# Side-chain changes in a minibinder against a Streptomyces DUF4241 protein

Our target was a DUF4241 domain-containing protein from Streptomyces, or possibly one domain of it. The site combined helix, strand and loop, with aromatic and aliphatic side chains lying near several acidic ones. A 78-residue minibinder faced it, mainly through its first and third helices.

Target sequence: MDMDAFVPEFIRKSWTGLEMESLCGPGPRWIDRAGDLVVVDGDLNWSTPECAGSGIDSFEVKPGVYPVYAGSVDLGEDPGQARYYVTTLFVALAAADELADSMWDFDESSALRIDGYACLWSDRAERNMPVESLVRFKESTLSTGVLSGRGPWIDEVTDPDSGANVMVFPVADNSVSTLKALNENGELLALLYLTWSP

Starting binder: RRRRRSRRFSRLLRPLFDLMDDILDISDDFSEDDFHDVFSQVFSDFEVSSPFRDDILRFAYFFFDHRRRRRRRRRRRR

Every structure and binding outcome here came from computer prediction, and none was measured. Each step changed the best design so far, which we will call the parent sequence.

## 1. R5Q and F62E

We began with R5Q and F62E. Binder R5 made a backbone hydrogen bond to target S197, while F62 rested against target F10, K13 and S14.

Introduce this pair and what you got was a steep decline in predicted binding. The variant had no reliable placement on the target. A charge beside target F10 may have been costly, though R5Q could have contributed.

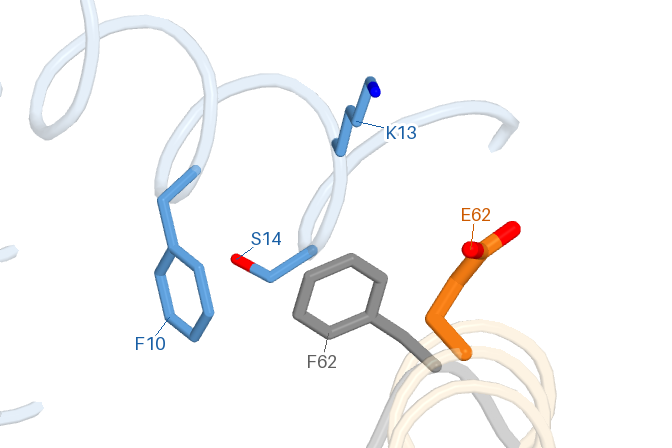
F62E near target F10, K13 and S14, overlaid on the parent's pose, with the old side chain gray, the new one orange and target residues blue. Throughout, dashed lines are the polar contacts of just the one model drawn; the text follows the consensus of the predictions, so the two can differ.

## 2. H66R and R74K

Next came H66R and R74K. Binder H66 touched target A100 and W104 and hydrogen-bonded to the S102 backbone; R74 formed salt bridges with target D101 and E184.

Put simply, the pair was predicted to make the binder stick far less tightly. No dependable pose emerged. Lysine kept the charge at 74, so arginine beside the target's tryptophan seemed the likelier problem, but neither change was tested alone.

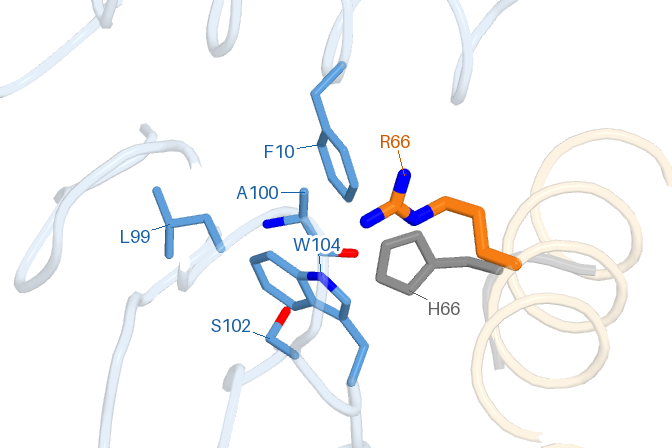
H66R overlaid on the parent's pose, with target F10, A100, S102 and W104.

## 3. H66Y

H66Y replaced that same histidine, the neighbor of target A100, S102 and W104.

Think of it as a neutral change for predicted binding; the parent sequence stayed. Tyrosine retained the A100 and W104 contacts, reached target F10, and hydrogen-bonded to the backbone at L99 and A100 instead of S102. Either ring apparently suited this spot.

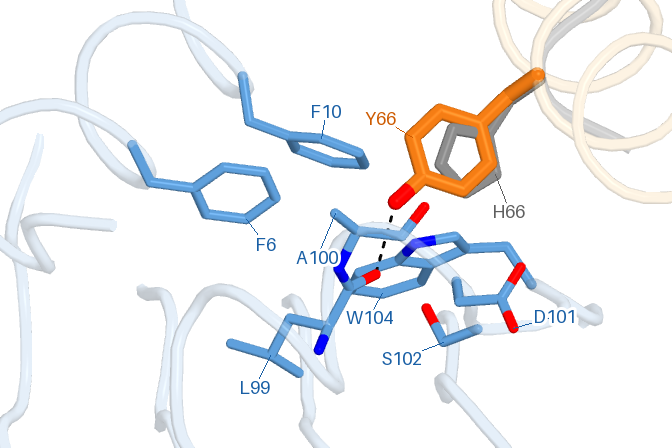
H66Y among target F10, L99, A100, S102 and W104.

## 4. R70Y

R70Y changed a binder arginine that lay along target D101, S102 and M103 and hydrogen-bonded to the D101 backbone.

Introduce it and what you got was an improvement in predicted binding, so this became the parent sequence. Tyrosine covered the same stretch and hydrogen-bonded to the target's E184 backbone. Binder R67 also gained a salt bridge with target D105. A broad, rigid ring may have fitted this surface better than a flexible chain.

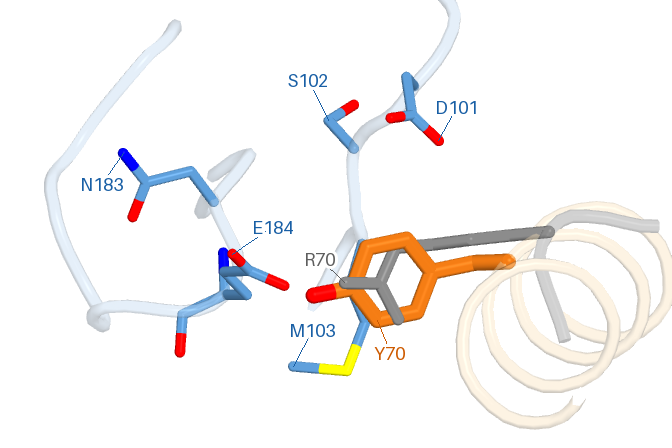
R70Y beside target D101, S102, M103 and E184.

## 5. Y70K

Y70K then replaced that tyrosine, which spanned target D101 to M103 and reached the E184 backbone.

Put simply, the binder was expected to stick much less tightly. Lysine touched the same stretch, but the E184 hydrogen bond disappeared, as did binder R67's salt bridge. Even with acidic neighbors, positive charge seemed a poor substitute for the ring.

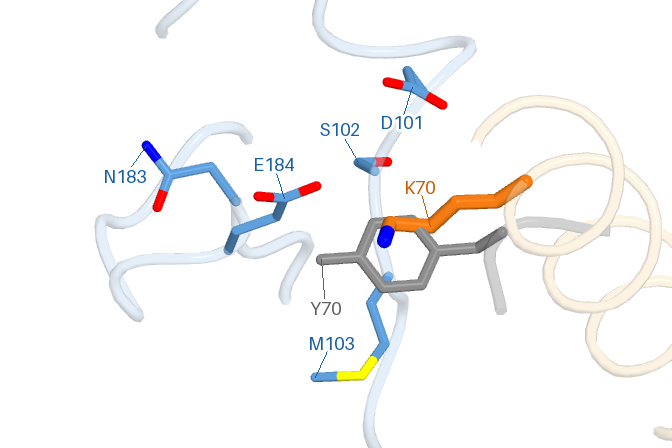
Y70K with target D101, S102, M103 and E184.

## 6. D55I

D55I altered a binder aspartate that, in this parent sequence, only grazed target G17, L18, E19 and S22.

Think of it as making no real difference to modelled binding, and it was not kept. Isoleucine settled against target W15 and E19. The position was probably too peripheral for that packing to matter.

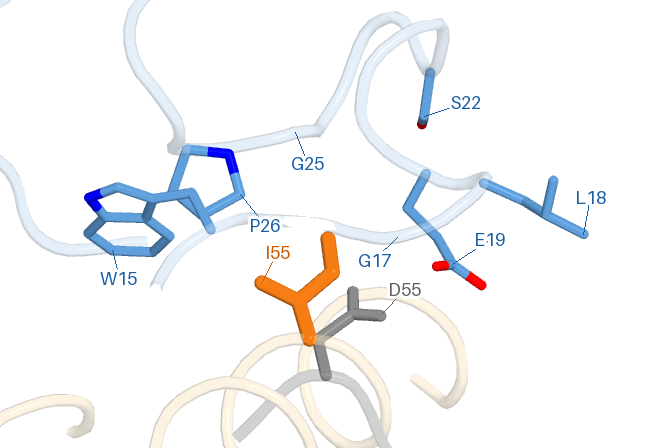
D55I near target W15, G17, L18, E19 and S22.

## 7. R14Q

With R14Q we turned to the binder's first helix, where R14 leaned on target F106 and formed a salt bridge with E108.

Introduce it and you got essentially no shift in predicted binding, leaving the parent sequence in place. Glutamine kept the F106 contact without the salt bridge, suggesting that this charge pair was dispensable.

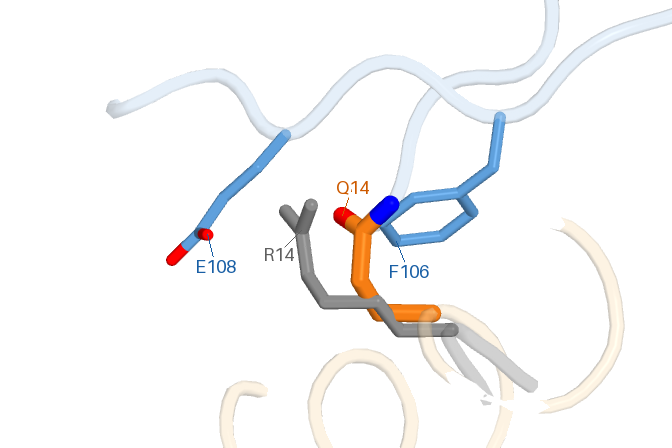
R14Q beside target F106 and E108.

## 8. R7I

R7I replaced a binder arginine that just brushed target S175.

Put simply, the binder was predicted to stick about as before, and the change was left behind. Isoleucine sat more closely against S175, but a small polar serine presumably offered little hydrophobic surface to bury.

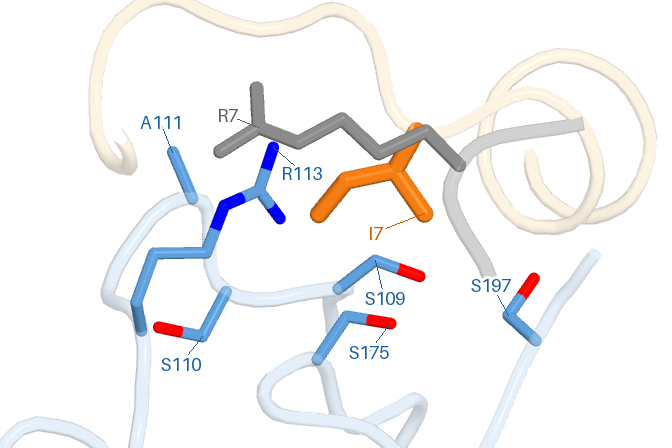
R7I with target S175, S197 and nearby residues.

## 9. D55L and F62D

Here D55L accompanied F62D. Binder D55 skimmed target G17, L18, E19 and S22, while F62 lay against target F10, K13 and S14.

Think of this pair as a major downgrade to predicted binding. The model found no convincing pose. Since isoleucine had been tolerated at 55, suspicion fell on the acid at 62, echoing step 1, although position 62 was never changed alone.

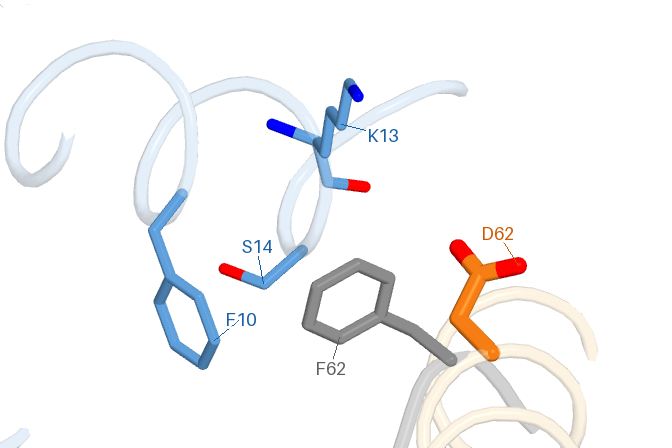
F62D overlaid on the parent's pose, with target F10, K13 and S14.

## 10. F9Q and F59H

F9Q and F59H exchanged two binder phenylalanines. F9 contacted target W196, and F59 nestled against target S14, L179 and L194.

Introduce both and what you got was a decline in predicted binding. The binder shifted, and Q9 scarcely reached target S175 and P198. H59 touched target S14 and W15 and hydrogen-bonded to the S14 backbone, but left both leucines. Lost hydrophobic contact at either position could explain the result.

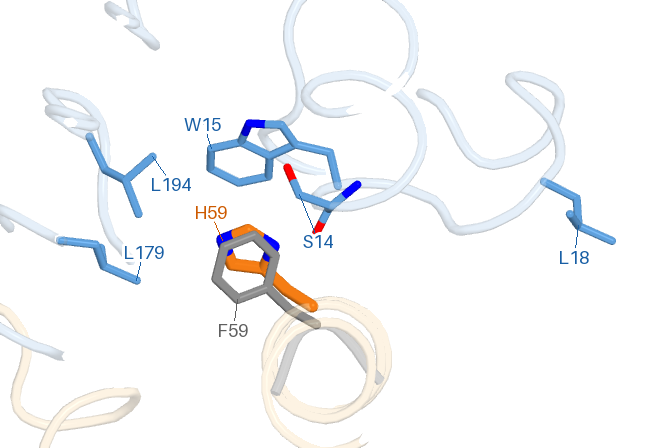
F59H among target S14, W15, L179 and L194.

## 11. R7K and R67K

R7K and R67K swapped two arginines for lysines. Binder R7 lightly touched target S175; R67 lay on target M103, hydrogen-bonded to the W104 backbone and paired with D105.

Put simply, the binder was predicted to stick more tightly, and both changes entered the parent sequence. K67 kept the hydrogen bond and salt bridge. Binder K7, F9 and S10 gained backbone hydrogen bonds to the target's tail, at S197 and, for F9, P198, while binder R14 lost its salt bridge. Better seating against that tail may have been the benefit, but neither lysine could be credited individually.

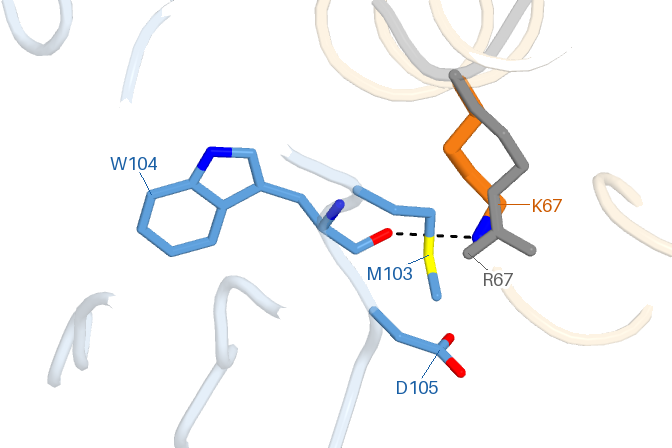
R67K beside target M103, W104 and D105.

## 12. R2Q and F59L

Next were R2Q and F59L. Binder R2 had no lasting target contact, whereas F59 now touched target S14, W15 and L194.

Think of the pair as a downgrade to computed binding. Q2 stayed out of contact, L59 reached only S14, and binder F9 and S10 lost backbone bonds to the tail. The smaller leucine probably underfilled the space, though R2Q could not be excluded.

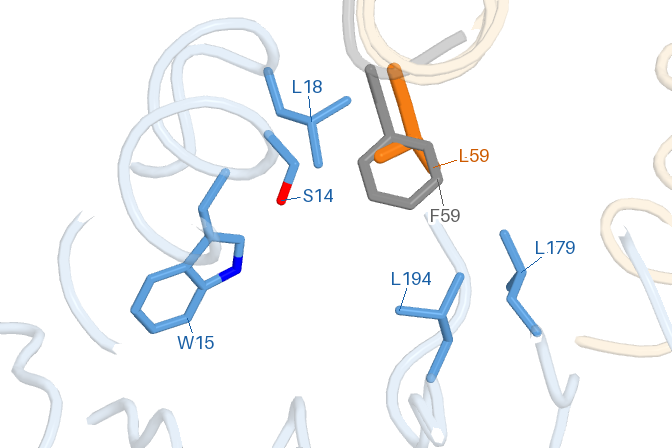
F59L with target S14, W15 and L194.

## 13. R8I and L13M

R8I came with L13M. Binder R8 lay at the fringe of target S197 and P198, and L13 rested on target F106.

Introduce these and what you got was weaker predicted binding. I8 made no consistent contact, and M13 still touched F106. Backbone bonds from binder F9 and S10 to the tail vanished again, perhaps because the helix sat differently; which change was responsible remained unclear.

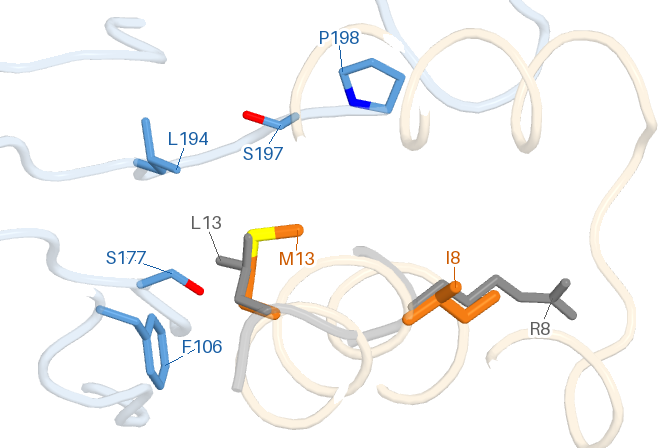
L13M and R8I with target F106, S197 and P198.

## 14. R14M

R14M revisited binder R14, which now leaned on target F106 and hydrogen-bonded to the D107 backbone.

Put simply, the binder was expected to stick far less tightly. Methionine kept F106 but could not make that hydrogen bond, and some bonds from binder F9 and S10 to the tail went too. Glutamine had been tolerated in an earlier parent sequence, so polarity may have mattered more than charge, or the position may have grown more sensitive.

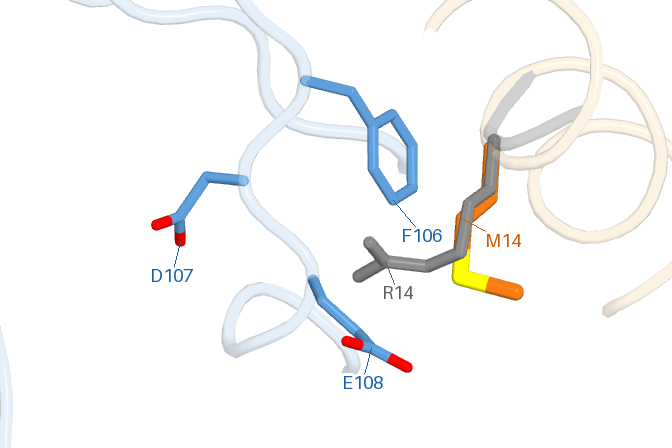
R14M beside target F106, D107 and E108.

## 15. F9M and R14L

F9M was paired with R14L. Binder F9 now packed among target W15, L194, S197 and P198 and bonded to the tail through its backbone; R14 contacted target F106 and D107.

Think of this as a severe downgrade to predicted binding. The pose moved, M9 only glanced off target S177, W196 and S197, and L14 lay on target F106 and E108. Losing either the ring at 9 or the polar group at 14 could have unseated the helix.

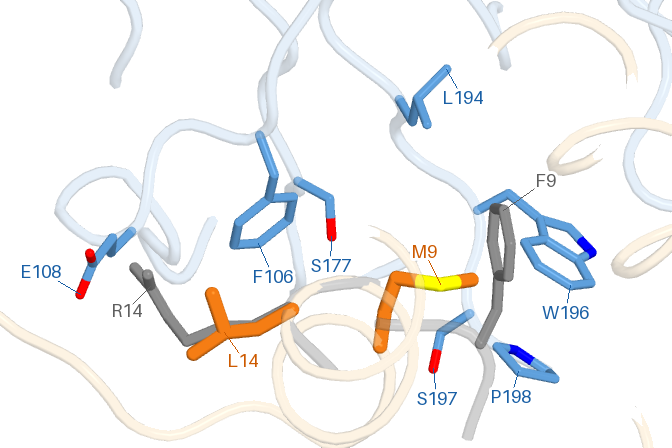
F9M and R14L with target F106, E108, S177, W196, S197 and P198.

## 16. Y70M

Y70M returned to the binder tyrosine, still covering target D101, S102 and M103, though now without its E184 hydrogen bond.

Introduce it and what you got was a drop in modelled binding. Methionine kept D101 and M103 but lost S102, and some backbone bonds to the tail disappeared. Alongside the arginine and lysine results, this suggested that the ring's shape mattered.

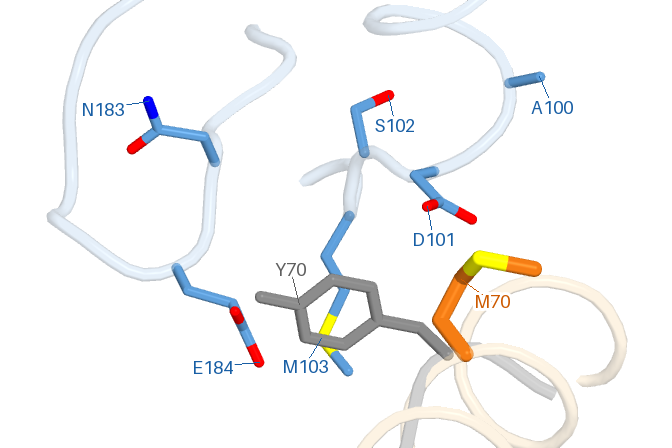
Y70M near target D101, S102 and M103.

## 17. K67E

K67E reversed the charge of a binder lysine that hydrogen-bonded to the target's W104 backbone and formed a salt bridge with D105.

Put simply, the binder was predicted to stick much more weakly. Glutamate made only marginal contact with target M103 and W104, and backbone bonds to the tail were lost as well. It could not donate lysine's hydrogen bond and was probably repelled by D105.

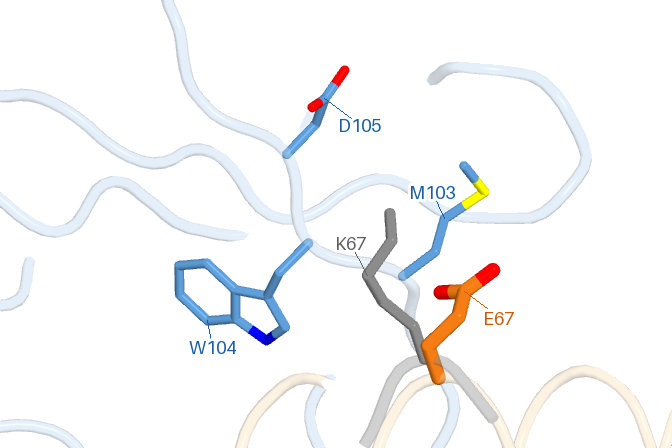
K67E beside target M103, W104 and D105.

## What this target wanted from a binder

The best design came from step 11 and carried R7K, R67K and R70Y. Its predicted binding was far better than the starting binder's, and its interface was modelled with confidence.

Final binder: RRRRRSKRFSRLLRPLFDLMDDILDISDDFSEDDFHDVFSQVFSDFEVSSPFRDDILRFAYFFFDHKRRYRRRRRRRR

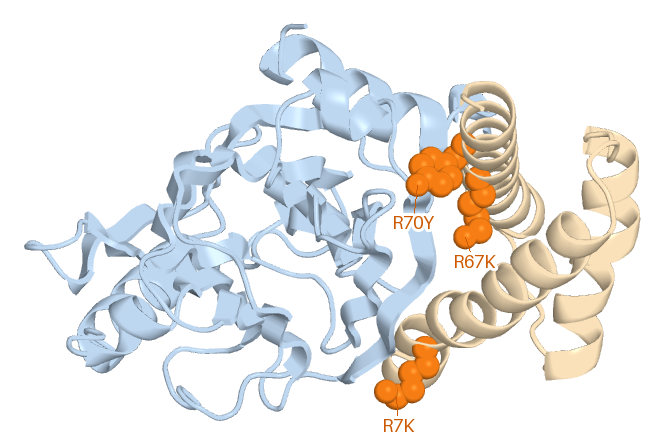
The final complex, with the target pale blue, the binder pale orange and side chains that differ from the start as orange spheres.

The predictions favored an aromatic center, with binder F9 and F59 against target W15 and L194, and binder F62 beside target F10, although the evidence came from paired changes. Binder F17 and F63, never varied, also packed against target L179. At binder position 66, histidine or tyrosine served beside target W104.

Around that center, they favored tyrosine at binder position 70 over target D101 to M103, a positive hydrogen-bond donor at 67 facing target W104 and D105, and probably a polar residue at 14. The binder's first helix did best with its backbone bonded to target S197 and P198. Isoleucine at 7 or 55 added no predicted benefit.

The choices to avoid, on these predictions, were an acid at 67 and probably at 62, lysine or methionine at 70, nonpolar replacements at 14, and smaller or more polar substitutes for the central phenylalanines.